The target is a bacterial NUDIX family NTP pyrophosphohydrolase.

Target sequence: MAKKSAGILLFRKNGGQLSVLLVHPGGPFWKNKDAGAWSVPKGEIMEDEDPLERARTEFSEETGQEITGNYIPLAAVTQKGGKKVYCWAVEGNLEASKLSSNTIQIQWPPRSGKMMEIPEVDRWEWFSPEEARIKINPAQVAFIDELEELMNKS

Starting binder sequence: EEFFEFFGFNPEDFLELLSDPDYFEVFMKVFEIVKNGKDDDEAQEIAIDFDLDQRELYEMLYVIGEFKDKKATYETVLQAFKDFRERYKRR

All structures and outcomes described here are predicted, and none rests on a binding measurement.

The first design combines p.Ala47Ile and p.Asp51Glu, and the calculation disfavors it relative to the starting binder. Originally, binder Ala47 in helix 3 rests against target Phe29 and Trp30, while Asp51 in the following loop forms salt bridges with target Lys42 and Lys83. The larger side chains may fit poorly, but the altered binder cannot be placed reliably, so neither change can be singled out.

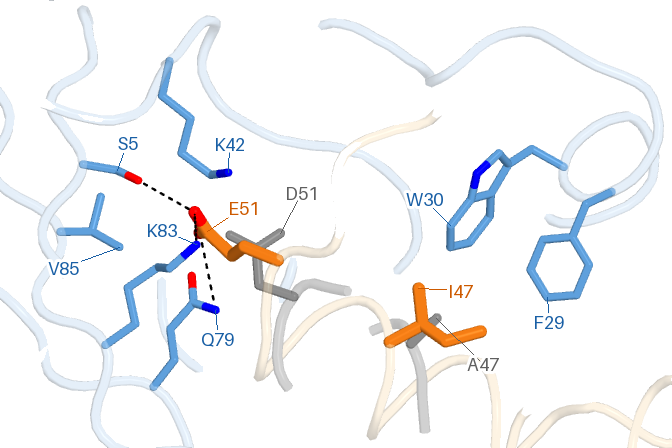
Changes p.Ala47Ile and p.Asp51Glu near target Phe29, Trp30, Lys42 and Lys83, with old side chains gray, new ones orange and target residues blue. These views use one predicted model apiece and draw its polar contacts as dashes; the discussion ignores those that don't recur across predictions.

Also made from the starting binder, p.Phe50Tyr with p.Asp69Glu is strongly favored and becomes the best design so far. Binder Tyr50 lies against target Lys80 and Gly81, as phenylalanine did. In helix 4, binder Asp69 had no stable partner, whereas the longer Glu69 reaches a salt bridge with target Arg111. That reach plausibly helps, though the changes are not tested separately and other contacts also rearrange.

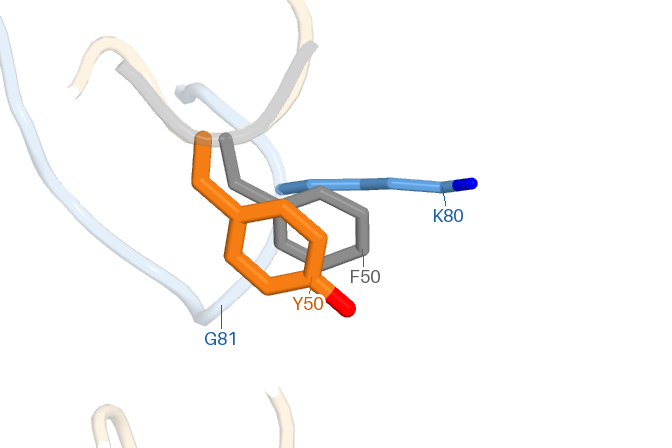
Change p.Phe50Tyr beside target Lys80 and Gly81.

Adding p.Leu57Ile is disfavored, so leucine stays. Binder Leu57 in helix 4 touches target Phe29 and Trp30, but isoleucine keeps only Phe29, and the binder shifts position. Branching nearer the backbone appears to suit this aromatic surface less well.

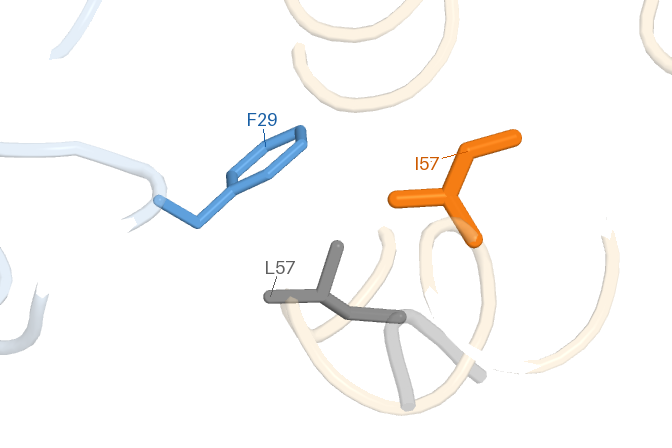
Change p.Leu57Ile near target Phe29, with the old binder superimposed on the new pose.

The pair p.Ala47Gly and p.Tyr50Met is strongly disfavored and is dropped. Binder Ala47 had met target Trp30, and binder Tyr50 had covered target Lys80 and Gly81; no dependable arrangement emerges for their replacements. Glycine may loosen helix 3 and methionine lacks a flat ring, but either explanation is an inference.

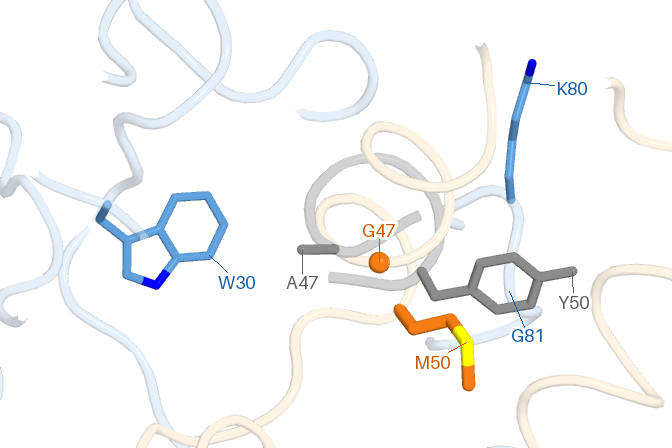
Changes p.Ala47Gly and p.Tyr50Met with target Trp30, Lys80 and Gly81.

With p.Asp22Gly and p.Glu66Tyr, the design is favored, and both changes are carried forward. In helix 2, binder Gly22 only grazes target Gly81, which aspartate contacted more fully. In helix 4, binder Tyr66 gives up glutamate's salt bridge to target Arg111 but still lies against it. An aromatic ring can pair well with arginine, although the benefit could come from either position.

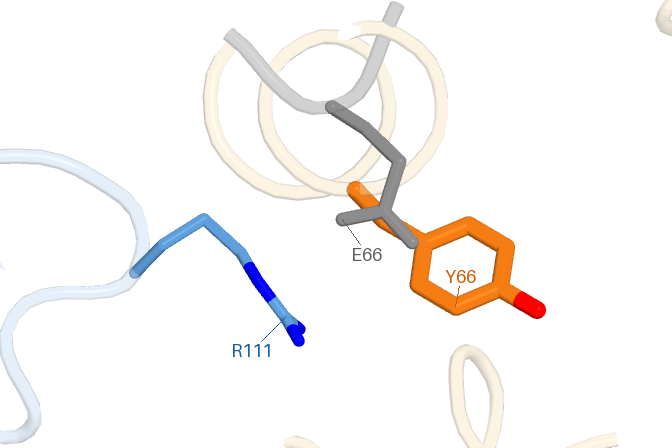
Change p.Glu66Tyr beside target Arg111.

Introducing p.Pro11Leu and p.Gly65Ser makes little difference to the calculation, and neither is kept. Binder position 11 in helix 1 has no lasting target contact with either side chain. Binder Ser65 meets target Arg111 more fully than glycine did, but binder Tyr62 loses its hydrogen bond to that arginine, possibly offsetting the gain.

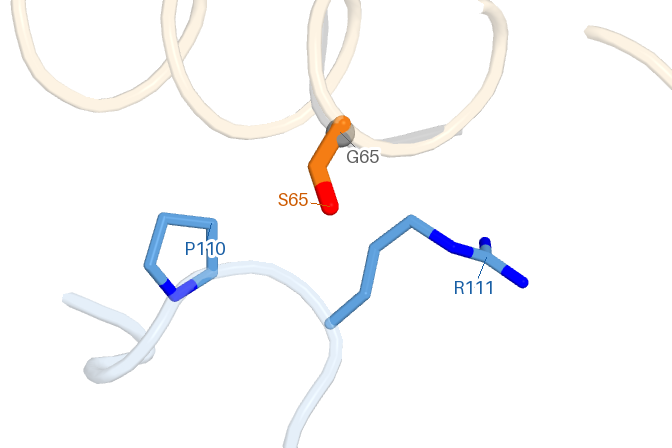
Change p.Gly65Ser near target Pro110 and Arg111.

The design with p.Pro21Phe and p.Glu45Asp comes out about level with the best design so far, which stands. Binder position 21 in helix 2 trades contact with target Met1 for Ala2 and Gly82. Binder Asp45 preserves the salt bridge to target Lys33, suggesting that either acid can reach it.

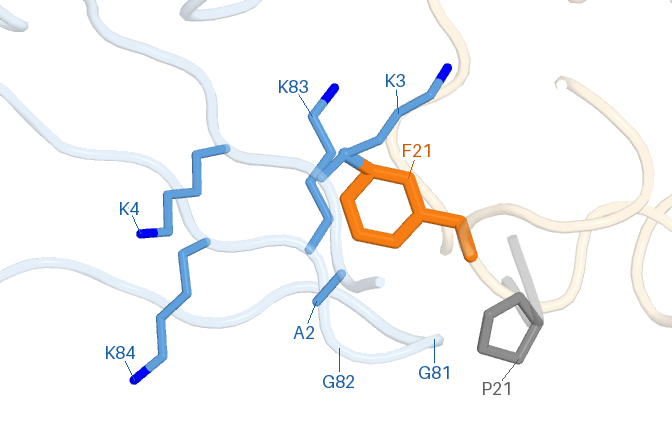
Change p.Pro21Phe with target Ala2, Gly82 and neighboring residues.

Next come p.Gly22Tyr and p.Tyr58Val, which are disfavored together and discarded. Binder Tyr58 in helix 4 hydrogen-bonds to the backbone of target Gly26 and Phe29 and nestles among target Pro28, Phe29, Ile106, Trp108 and Ile118. Valine retains only Ile106. Vacating this largely nonpolar pocket probably outweighs the contacts that binder Tyr22 makes with target Lys3, Gly81 and Lys83.

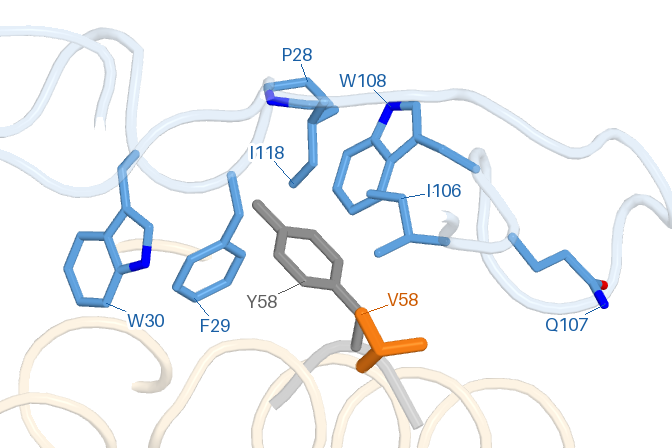
Change p.Tyr58Val among target Pro28, Phe29, Ile106, Trp108 and Ile118.

For p.Leu61Tyr with p.Tyr62Arg, the calculation shows no clear preference, and the earlier residues remain. Binder Tyr61 keeps leucine's contacts with target Phe29 and Trp108 and adds Pro110. Binder Arg62 still touches target Gln107 but loses tyrosine's packing and hydrogen bond with target Arg111. These helix 4 effects may cancel.

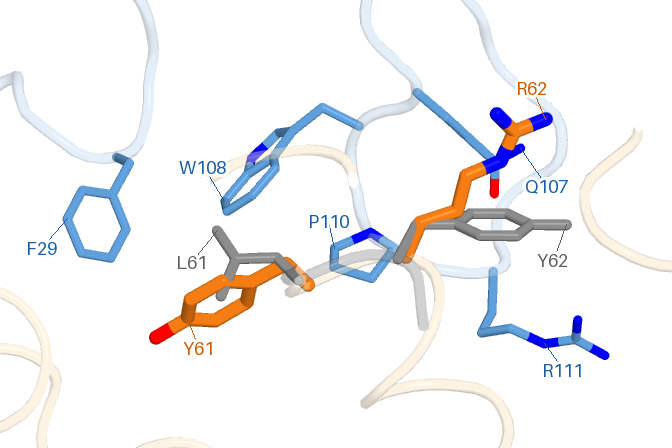
Changes p.Leu61Tyr and p.Tyr62Arg near target Phe29, Gln107, Trp108, Pro110 and Arg111.

On its own, p.Phe7Pro is favored and joins the best design so far. Binder Phe7, in a loop, made no persistent contact, and proline merely brushes target Met115. So light a touch hardly explains the result; proline may instead help by restricting the loop's motion.

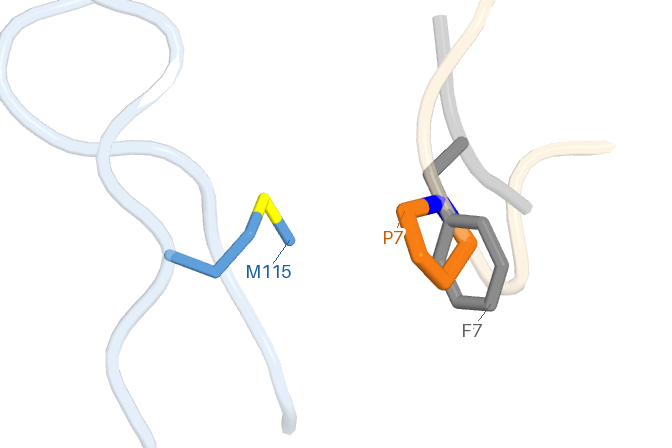
Change p.Phe7Pro beside target Met115.

The change p.Val77Ala is disfavored and is not retained. Neither side chain at this position in binder helix 5 engages the target, so contacts offer no explanation. Valine may support the binder's own fold.

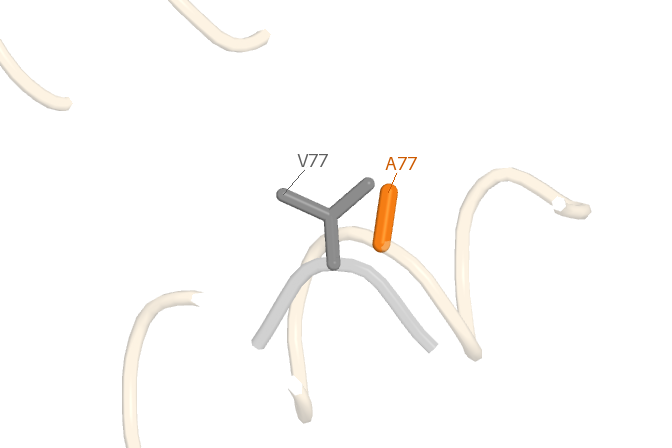
Change p.Val77Ala, with no target residue near enough to draw.

Together, p.Phe3Asp, p.Pro11Leu and p.Asp39Ser are favored, and all are adopted. Unlike phenylalanine, binder Asp3 engages target Arg111, through a backbone hydrogen bond, and nearby binder Phe6 gains contact with target Gln105 and Ile106. Binder positions 11 and 39 remain without steady partners. A better seated N-terminal loop is a plausible cause, but no single change is isolated.

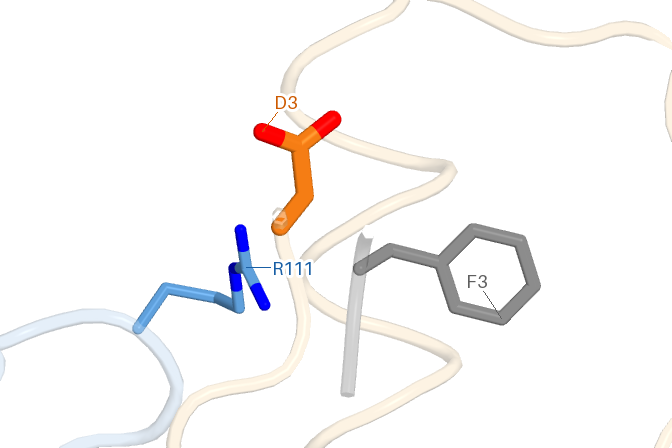
Change p.Phe3Asp beside target Arg111.

With p.Asp13Glu, the design is neither favored nor disfavored, and aspartate stays. The change preserves the charge at a site in binder helix 1 where neither residue holds a target contact.

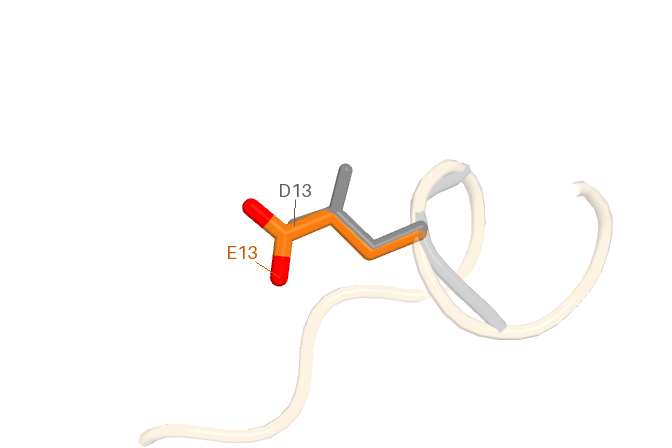
Change p.Asp13Glu, with no target residue within drawing distance.

Combining p.Leu57Asp and p.Tyr58Phe gives a strongly disfavored design, which is set aside. Binder Asp57 still meets target Phe29 and Trp30 and even hydrogen-bonds to Trp30, but placing a charge against these rings is probably costly. Binder Phe58 lacks the hydroxyl, loses tyrosine's bonds to the target backbone, and leaves the pocket for target Gln107. Either change could account for much of the loss.

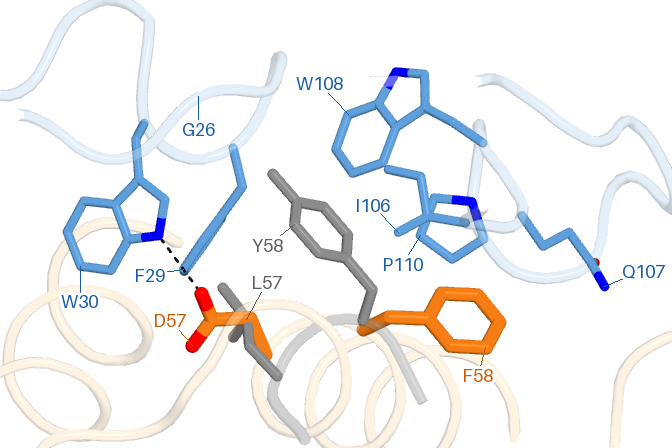
Changes p.Leu57Asp and p.Tyr58Phe among target Gly26, Phe29, Trp30, Gln107 and Trp108.

When p.Tyr62Gln is made alone, the calculation disfavors it, and tyrosine is kept. Binder Tyr62 lies against target Gln107 and Arg111 and hydrogen-bonds to the latter. Glutamine bonds to their backbones and touches target Gln107 and Pro110, but no longer packs against Arg111. Binder Asp3 and Phe6 also lose contacts. Since the design containing Arg62 held level, albeit with another change, the ring seems useful without being indispensable.

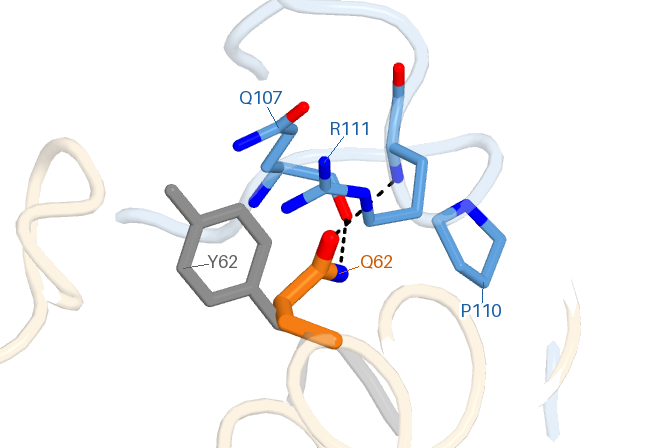
Change p.Tyr62Gln near target Gln107, Pro110 and Arg111.

The changes p.Gln54Val and p.Gly65Ser leave the outcome essentially unaltered and are not adopted. In helix 4, binder Val54 stays against target Pro25 and Glu120 but forfeits glutamine's hydrogen bonds to target Gly26, Trp30 and Glu120. Compensation may come from binder Ser65 settling against target Pro110 and Arg111, and from a new salt bridge between binder Asp53 and target Lys42.

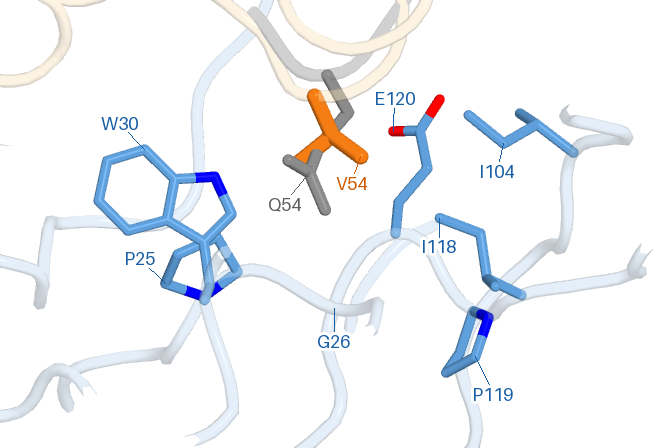
Change p.Gln54Val with target Pro25, Gly26, Trp30 and Glu120.

A design carrying p.Asp3Glu, p.Gln44Tyr and p.Gly65Asp is strongly disfavored. Binder Glu3 loses the backbone hydrogen bond to target Arg111, while binder Asp65 gains a salt bridge to it. Binder Tyr44 reproduces glutamine's contacts with target Phe29, Trp30 and Lys33, but binder Glu45 loses its salt bridge to Lys33. Binder Phe6 leaves target Gln105 and Ile106, as it also does in the preceding, neutral design. The contacts do not identify the cause of so large a drop.

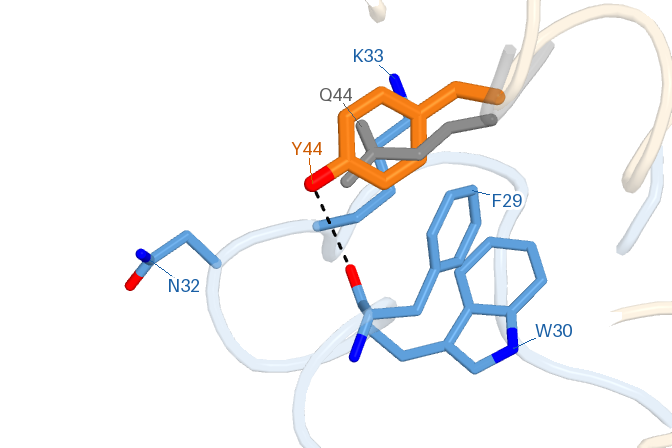
Change p.Gln44Tyr near target Phe29, Trp30 and Lys33.

The best design overall carries p.Phe3Asp, p.Phe7Pro, p.Pro11Leu, p.Asp22Gly, p.Asp39Ser, p.Phe50Tyr, p.Glu66Tyr and p.Asp69Glu. The calculation strongly favors it over the starting binder and predicts its interface with confidence.

Final binder sequence: EEDFEFPGFNLEDFLELLSDPGYFEVFMKVFEIVKNGKSDDEAQEIAIDYDLDQRELYEMLYVIGYFKEKKATYETVLQAFKDFRERYKRR

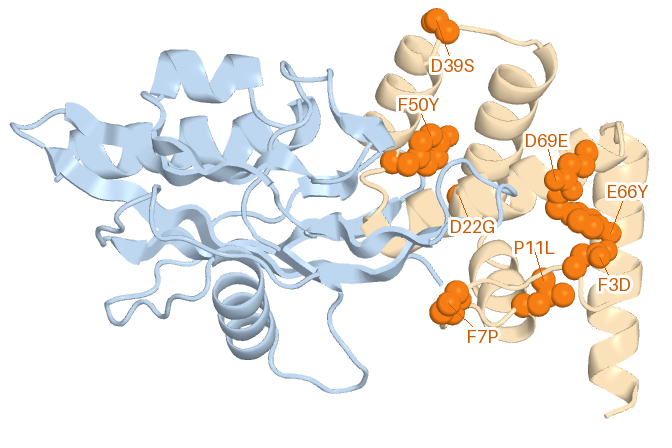
The whole final complex, with the target pale blue, the binder pale orange and side chains that differ from the start as orange spheres.

The predictions favor a binder whose helices 3 and 4 cover target Phe29 and Trp30 and the adjoining pocket lined by Ile106, Trp108 and Ile118. On the binder, this means leucine at 57, a large nonpolar or aromatic residue at 61, and tyrosine at 58, whose ring fills the pocket while its hydroxyl can bond to the target backbone. Small Ala47 and aromatic Tyr50 also belong to the favored pattern, although they, like Tyr58, are varied only in combination.

Around this center, the favored designs place acids opposite basic target residues: binder Glu45 at target Lys33, binder Asp49 at target Lys80, and binder Asp51 at target Lys42 and Lys83. Target Arg111 is met by binder Tyr62, Tyr66 and Glu69 and by a backbone hydrogen bond involving binder Asp3. Binder Pro7 and Val77 are preferred despite little or no target contact.

The predictions argue against isoleucine at binder position 57, glutamine at 62 and alanine at 77. Less directly, they discourage a charge at 57 and replacement of Ala47 or Tyr58. An added hydrogen bond or salt bridge does not by itself ensure stronger predicted binding, particularly when existing packing is lost.